# Substitutions in a nanobody against a bacterial SH3 protein

The starting design is a nanobody (VHH) with no reliably predicted position on its target, the ligand-binding protein SH3 from Enterobacteriaceae. All structures and binding effects described here come from computer prediction, not from experiments.

Target sequence, possibly one domain of the protein: MKAVSYPLQTTVKVIRDYRSAYPDPLTIREGERAQISHCDLQWRGWIWVTLESGKAGWAPQQLFTPVSAHQGVCQQPYCAHELTVQTGEQLTVHQSLNGWYLAEKADGDLGWVPQEHVAPV

Starting nanobody: DVQLVESGGGLVQPGGSLRLSCAASGFTLRGSFMSWFRQAPGKEREFIGAIIPIGDTTYYADSEKGRFTISRDNSKNTLYLQMNSLRPEDTAVYYCAAGARPGWAKDDGYKYWGQGTLVTVSS

Modelled complex:
Amino acid sequence: MKAVSYPLQTTVKVIRDYRSAYPDPLTIREGERAQISHCDLQWRGWIWVTLESGKAGWAPQQLFTPVSAHQGVCQQPYCAHELTVQTGEQLTVHQSLNGWYLAEKADGDLGWVPQEHVAPV
Amino acid sequence: DVQLVESGGGLVQPGGSLRLSCAASGFTLRGSFMSWFRQAPGKEREFIGAIIPIGDTTYYADSEKGRFTISRDNSKNTLYLQMNSLRPEDTAVYYCAAGARPGWAKDDGYKYWGQGTLVTVSS
């Protein structure tokens, strides 16, 4: 899977381990509709979205065009897969949203990692 | 003005049961992603489980499957942790947490924490 096309930095180093919480991450296609829920106390820019299939997860608000108060259309492919990474690993950054990087491990695994767990090389 | 107050901890014999409460104020629990964590002496804070904002869906750490149940009472704005078949290894301070982000199985994925309630499982 290829990253979205506007990387902030090309290489970062993991400075604190991160383990993915998602065994079955949400995947949304471009143009797909989703129900949008705004949770109380949610972190800025993250929304809880639910597909017609019932599949749900966190997604960046920026990726959705609202069609009503509770529905939006996803404007690009999105996968909620998170990387599992260990301190010392180098990652290639492809996108920065809402305190997370979409990044790629040396083996080609592409996913999200919290920005506070990495630093520029 | 967000506050989380855990209660219901205490001393319990092995094999016993205990229900912890987390009273929430300053926000509506029904629409919130909430979790329970615990911290045994000398150990890192450990994820127990979460209740997800939509429906009654709950998620539990693999180590806690079958013994612990998370629930909520929206009329009291209170989150619960029912713990059964307690063991000495369950001795810990138990915390509720709110304000989740992606990565909610880790303690740094939450903005707000209660002060904790101590559970001691001992003969």
């Amino acid at each position: 899977m290829k990253a979205v096309s506007y990387p902030l930095q090309t290489t970062v180093k993991v400075i604190r381990d991160y383990r993915s919480a998602y065994p079955d991450p949400l995947t949304i296609r471009e143009g797909e509709r989703a129900q949008i829920s705004h949770c109380d106390l949610q972190w800025r820019g993250w929304i809880w979205v639910t597909l017609e299939s019932g599949k749900a997860g966190w997604a960046p608000q920026q990726l959705f065009t609202p069609v009503s108060a509770h529905q939006g259309v996803c404007q690009q492919p999105y996968c909620a897969h998170e990387l599992t990474v260990q301190t010392g690993e180098q990652l290639t950054v492809h996108q920065s949203l809402n305190g997370w990087y979409l990044a790629e491990k040396a083996d080609g695994d592409l996913g999200w990692v919290p920005q506070e767990h990495v630093a520029p090389v | 003005d967000v506050q989380l107050v855990e209660s219901g901890g205490g001393l319990v014999q092995p094999g016993g049961s205990l229900r912890l409460s987390c009273a929430a104020s300053g926000f509506t629990l029904r629409g919130s992603f909430m979790s329970w964590f615990r911290q045994a002496p000398g150990k890192e804070r450990e994820f127990i489980g979460a209740i997800i904002p939509i429906g009654d869906t709950t998620y539990y750490a693999d180590s806690e499957k079958g013994r612990f149940t998370i629930s909520r009472d929206n009329s009291k704005n209170t989150l619960y942790l029912q713990m059964n078949s307690l063991r000495p290894e369950d001795t810990a301070v138990y915390y509720c947490a709110a304000g989740a982000r992606p990565g909610w199985a880790k303690d740094d994925g939450y903005k707000y924490w209660g002060q904790g309630t101590l559970v001691t499982v001992s003969s």

Residues are numbered sequentially along each chain, without an antibody numbering scheme. Each candidate alters the current lead, the best binder so far.

## 1. What do A98G and W104M do?

Both substitutions shrink residues in the binder's CDR3 loop, where contacts are unknown. The candidate scores below the starting design. Its placement is also uncertain, leaving no contacts to explain why.

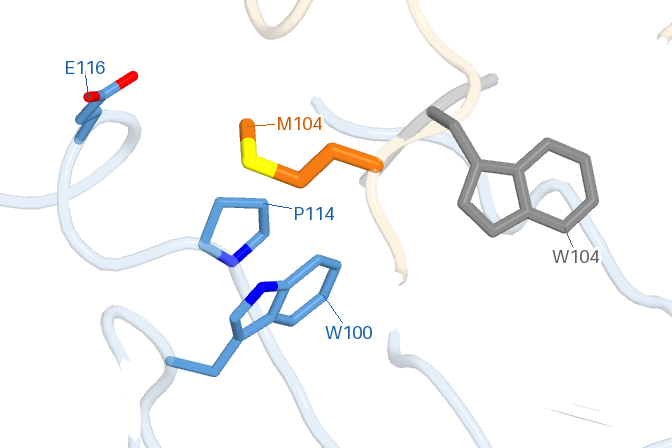
W104M near target Trp100, Pro114 and Glu116, with the old side chain overlaid in gray, the new one in orange and target residues in blue. Only one of the repeated predictions is pictured each time, with dashes for its possible hydrogen bonds; the text counts only contacts that most of the models share.

## 2. How do R101E and G109A fare?

These reverse a charge and add a methyl group in CDR3, at positions without known partners. The modelled interaction gets weaker. No dependable pose emerges, and the two effects cannot be separated.

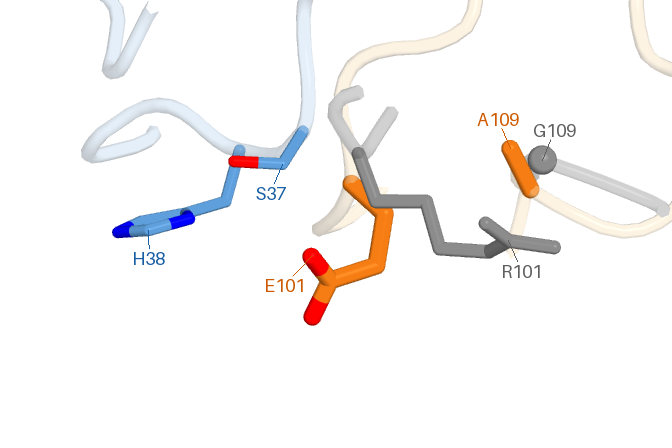
R101E and G109A near target Ser37 and His38, with the old binder overlaid on the new pose.

## 3. What about R101Y alone?

The same binder arginine now becomes aromatic. This candidate is predicted to bind worse and remains unplaced. Both candidates lacking Arg101 fall behind, hinting that arginine is useful here.

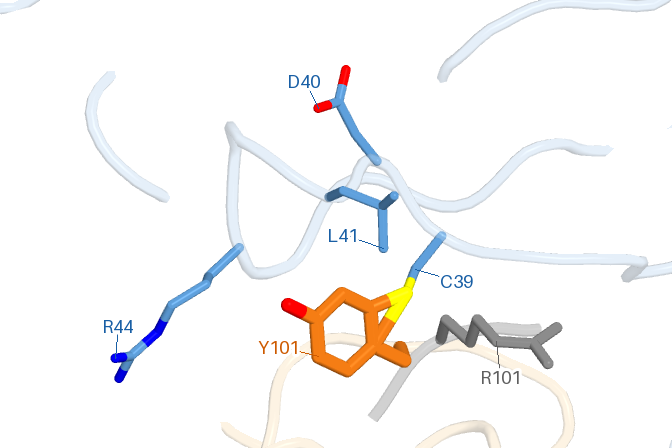
R101Y near target Asp40, Leu41 and Arg44, with the old binder overlaid.

## 4. What follows from G99K?

Binder Gly99, with no assignable contacts, gains a long, positive side chain in CDR3. The result scores below the start. Lost backbone freedom could matter, but there is no trustworthy pose to check.

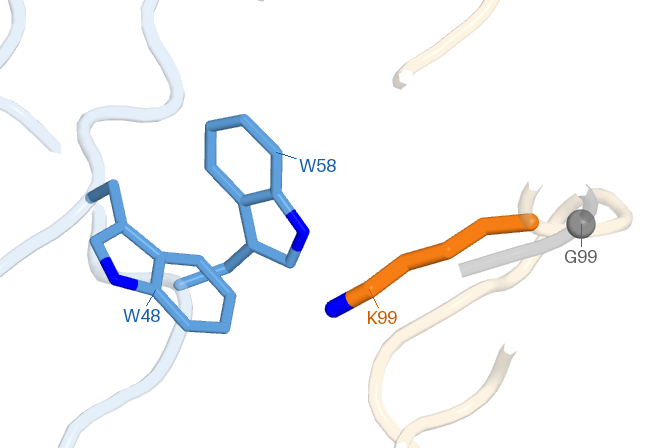
G99K near target Trp48 and Trp58, with the old binder overlaid.

## 5. Does D108E make a difference?

Asp108 in CDR3, also without known partners, lengthens by one carbon and keeps its charge. The modelled interface improves, making this the current lead. The binder now has a credible pose, with Glu108 hydrogen-bonding to target His117. The extra reach probably allows that bond.

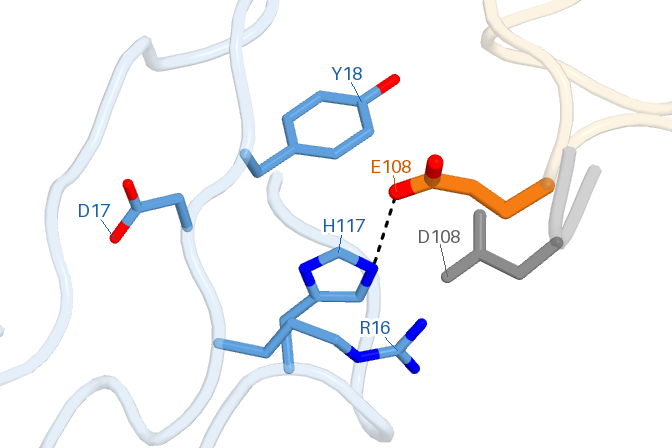
D108E beside target Arg16, Tyr18 and His117.

## 6. What happens with G31R and P102F?

In CDR1, Gly31 shares a backbone-to-backbone hydrogen bond with target Asp40, while Pro102 in CDR3 nestles against target Trp46, Trp58 and Trp100. Predicted binding is far worse, and the pose becomes uncertain. Phenylalanine may crowd the tryptophans, though this pair cannot isolate the cause.

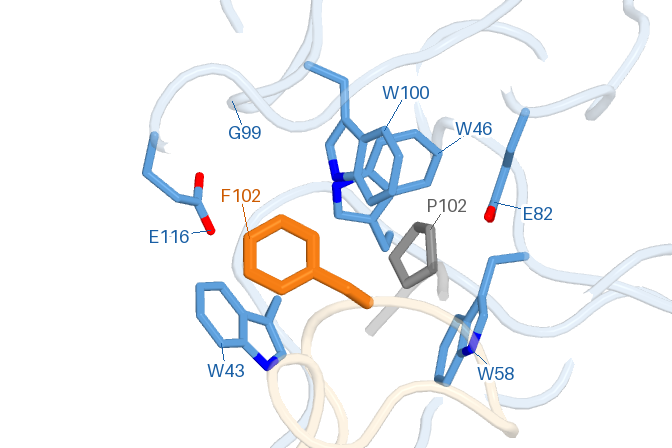
P102F laid onto the earlier pose, among target Trp46, Trp58 and Trp100.

## 7. How do F27I and S32G compare?

Both lie in CDR1, where Phe27 rests on target Leu41 and Ser32 grazes target Asp40. The candidate scores below the current lead and loses its clear placement. Isoleucine might cover the leucine less well, or glycine might loosen the loop.

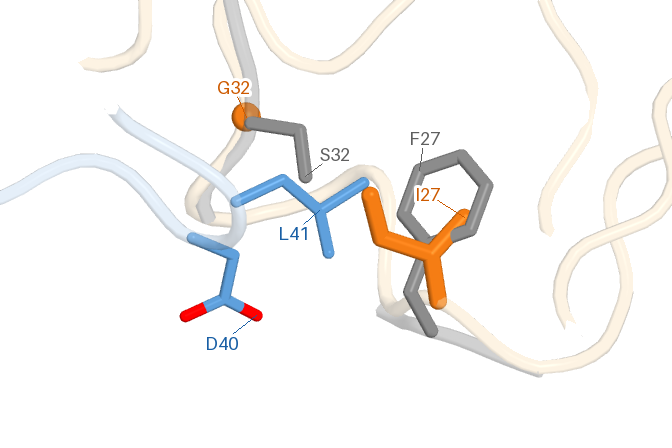
F27I and S32G laid onto the earlier pose, beside target Asp40 and Leu41.

## 8. What comes of F27L and G103E?

Binder Phe27 meets target Leu41, and the backbone of Gly103 in CDR3 hydrogen-bonds to target Glu82. The modelled interaction gets much weaker, with no reliable pose. Repulsion between neighbouring glutamates is plausible, but losing the aromatic ring may also contribute.

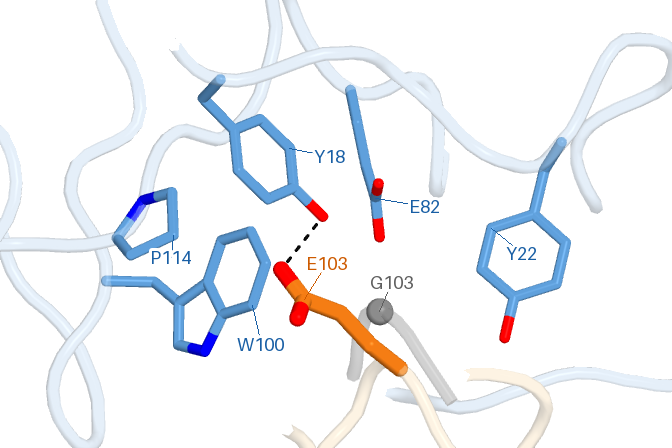
G103E near target Tyr22, Glu82 and Trp100.

## 9. What does I54T change?

Ile54 in CDR2 only brushes target Ser37. With threonine, the candidate scores about level, so the lead stands. Thr54 hydrogen-bonds to target Thr50, while binder Gly99 loses its backbone bond to target Trp43. The gain and loss may cancel.

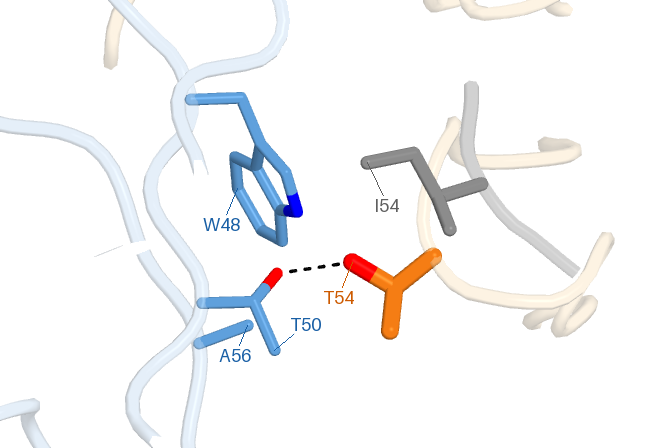
I54T near target Trp48, Thr50 and Ala56, with the old binder overlaid.

## 10. Where do F33L and W104F land?

Phe33 in CDR1 lies against target Trp48 and Trp58, and Trp104 in CDR3 both touches and hydrogen-bonds to target Tyr22. The pair is predicted to bind worse and cannot be placed confidently. Both side chains shrink, and phenylalanine lacks tryptophan's hydrogen-bond donor, so either could be responsible.

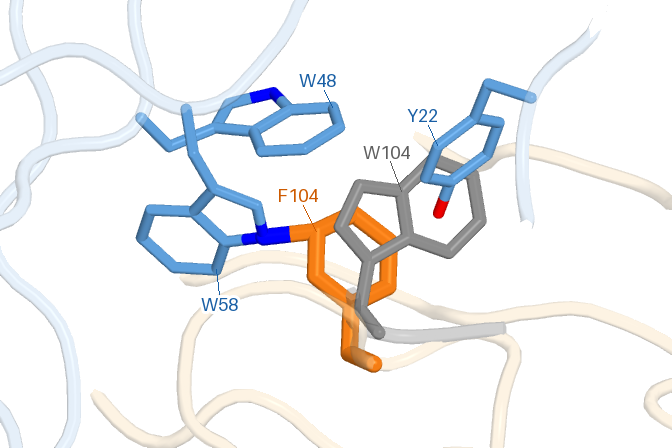
W104F near target Tyr22, Trp48 and Trp58.

## 11. What is the effect of F33Y?

This adds a hydroxyl to the binder ring facing target Trp48 and Trp58. The modelled interface deteriorates, and the pose is again doubtful. Burying a polar group among these rings may be costly.

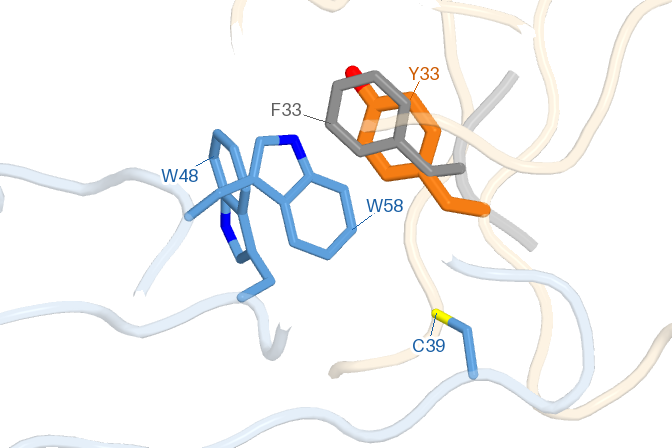
F33Y beside target Cys39, Trp48 and Trp58.

## 12. What happens with G31R and G109M?

Binder Gly31 bonds to the backbone of target Asp40, while Gly109 in CDR3 scarcely reaches target Trp43. The modelled interaction gets much stronger, and both substitutions join the lead.

Arg31 keeps the backbone bond and adds packing and a salt bridge with Asp40. Met109 settles against target Trp100 and Pro114. Binder Phe27 and Ser32 also gain contacts with Asp40, although binder Phe33 loses target Trp58. Charge pairing and hydrophobic burial may both help, but neither is tested alone. Arginine's fit here does cast suspicion on P102F in candidate 6.

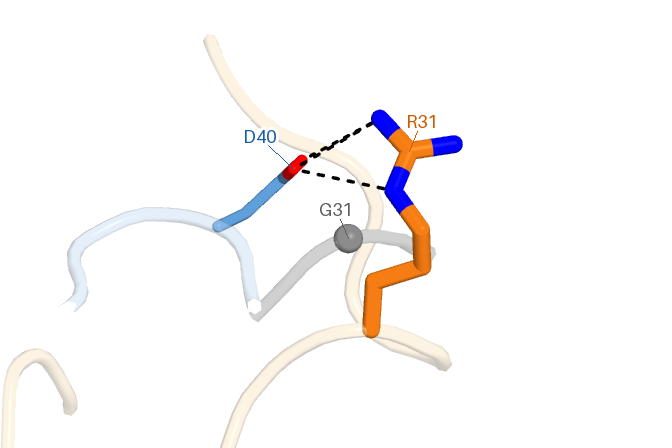
G31R beside target Asp40.

## 13. Does L29I make a difference?

Leu29 in CDR1 has no consistent contact with the target. Predicted binding is essentially unchanged, and the lead keeps leucine. Ile29 finds no partner either, which probably explains the tie, even though binder Ser32 loses its hydrogen bond to the backbone of target Asp40.

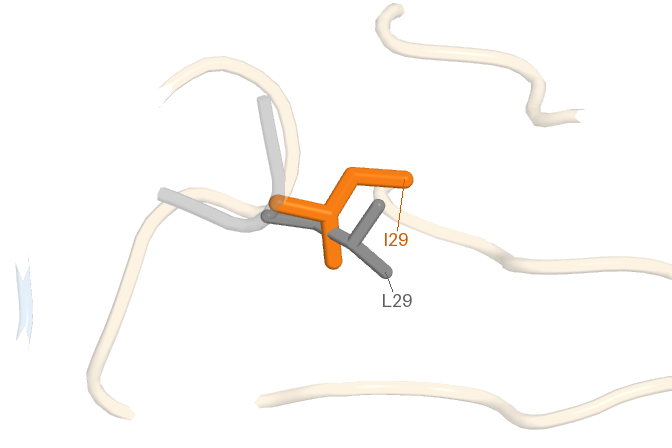
L29I, with no target residue close enough to draw.

## 14. How does I54F fare?

In the current lead, Ile54 lightly touches target Ser37 and Cys39. The candidate scores above the lead and replaces it. Phe54 presses against Ser37, suggesting that the larger ring fills space that isoleucine and threonine leave open.

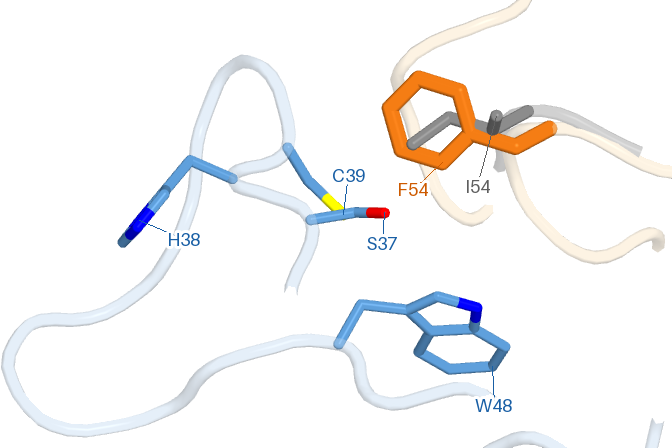
I54F near target Ser37, Cys39 and Trp48.

## 15. What does P102Q do?

Binder Pro102 sits among target Trp46, Trp58 and Trp100. With glutamine, the modelled interface deteriorates sharply. Gln102 keeps Trp46 and Trp100 but trades Trp58 for target Tyr22. Compact, rigid proline seems to suit this aromatic pocket better than a polar chain or, judging by candidate 6, a bulky ring.

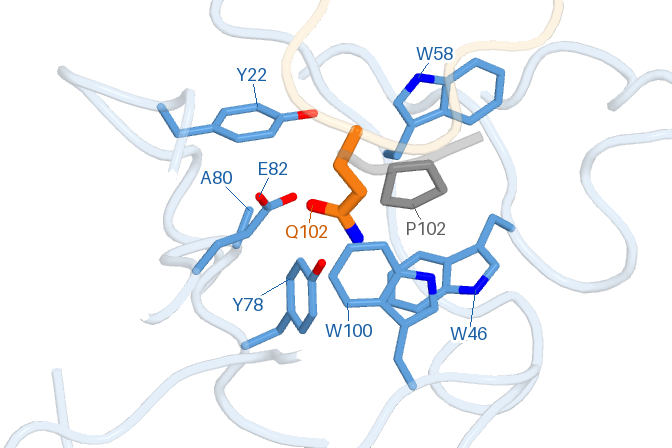
P102Q among target Tyr22, Trp46, Trp58 and Trp100.

## 16. What comes of A105S and K106N?

In CDR3, Ala105 rests against target Ala21 and Lys106 against target Tyr18. The pair is predicted to bind better and is carried forward.

Both contacts persist. Ser105 adds a hydrogen bond to the backbone of Ala21, and Asn106 bonds to Tyr18 and the backbone of target Arg19. Binder Tyr59 also meets target Pro23. Short polar side chains appear to suit this target loop, though their separate contributions are unknown.

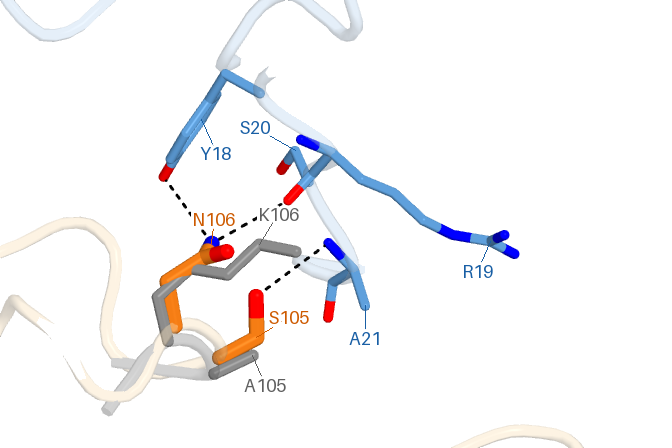
A105S and K106N along target Tyr18, Arg19, Ser20 and Ala21.

## 17. How do F54S and Y59I compare?

In CDR2, Phe54 leans on target Ser37 and Tyr59 on target Pro23. The candidate scores far below the current lead. Ser54 hardly reaches Ser37, and Ile59 has no lasting contact. Binder Arg31 and Ser105 also lose hydrogen bonds to the target backbone at His38 and Ala21. One or both rings may help steady the wider interface.

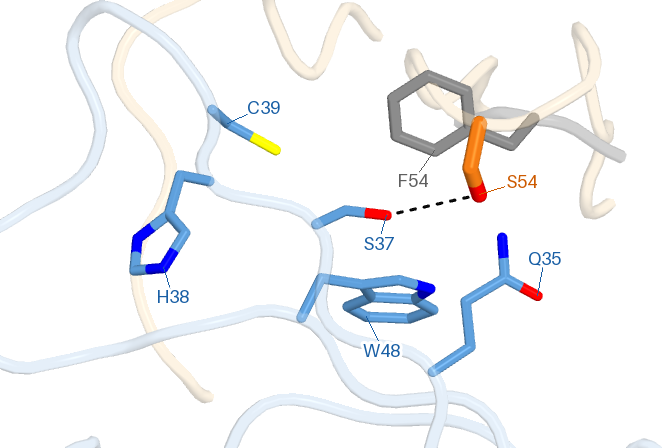
F54S near target Ser37, His38 and Trp48.

## What this target wants from a binder

Candidate 16 is the best overall, carrying G31R, I54F, A105S, K106N, D108E and G109M. It scores far above the start, with a confidently predicted interface.

Its sequence: DVQLVESGGGLVQPGGSLRLSCAASGFTLRRSFMSWFRQAPGKEREFIGAIIPFGDTTYYADSEKGRFTISRDNSKNTLYLQMNSLRPEDTAVYYCAAGARPGWSNDEMYKYWGQGTLVTVSS

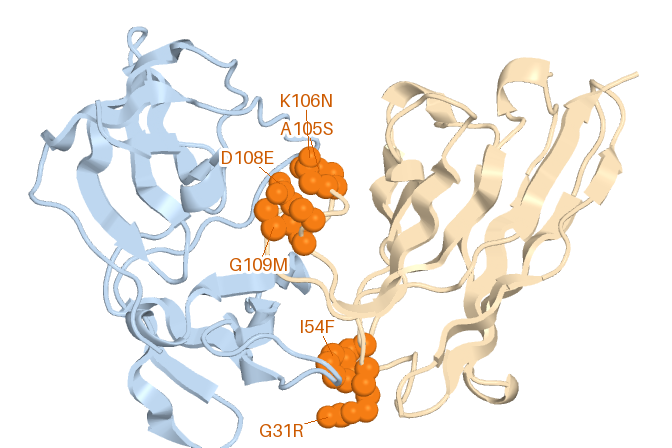
The final complex, with the target pale blue, the binder pale orange and side chains that differ from the start as orange spheres.

In CDR3, the predictions favor compact Pro102 among the target's tryptophans, Gly103 beside target Glu82, and hydrophobic Met109 on target Trp100 and Pro114. Aromatic Trp104 and short, polar Ser105 and Asn106 follow the target loop from Tyr18 to Tyr22. Charges pair up too: binder Arg101 meets target Glu116, while binder Glu108 reaches target Arg16 and His117 despite lying near the like-charged Glu116.

In CDR1 and CDR2, they favor positive Arg31 against target Asp40, with aromatic rings at binder positions 27, 33, 54 and 59 covering target Leu41, Trp48, Ser37 and Pro23, respectively.

The predictions argue most clearly against replacing binder Pro102, and also against lysine at 99, tyrosine at 101 or a hydroxyl on Phe33. Shrinking the binder's aromatic contacts or putting an acid at 103 looks unfavorable too, although that evidence comes from paired substitutions.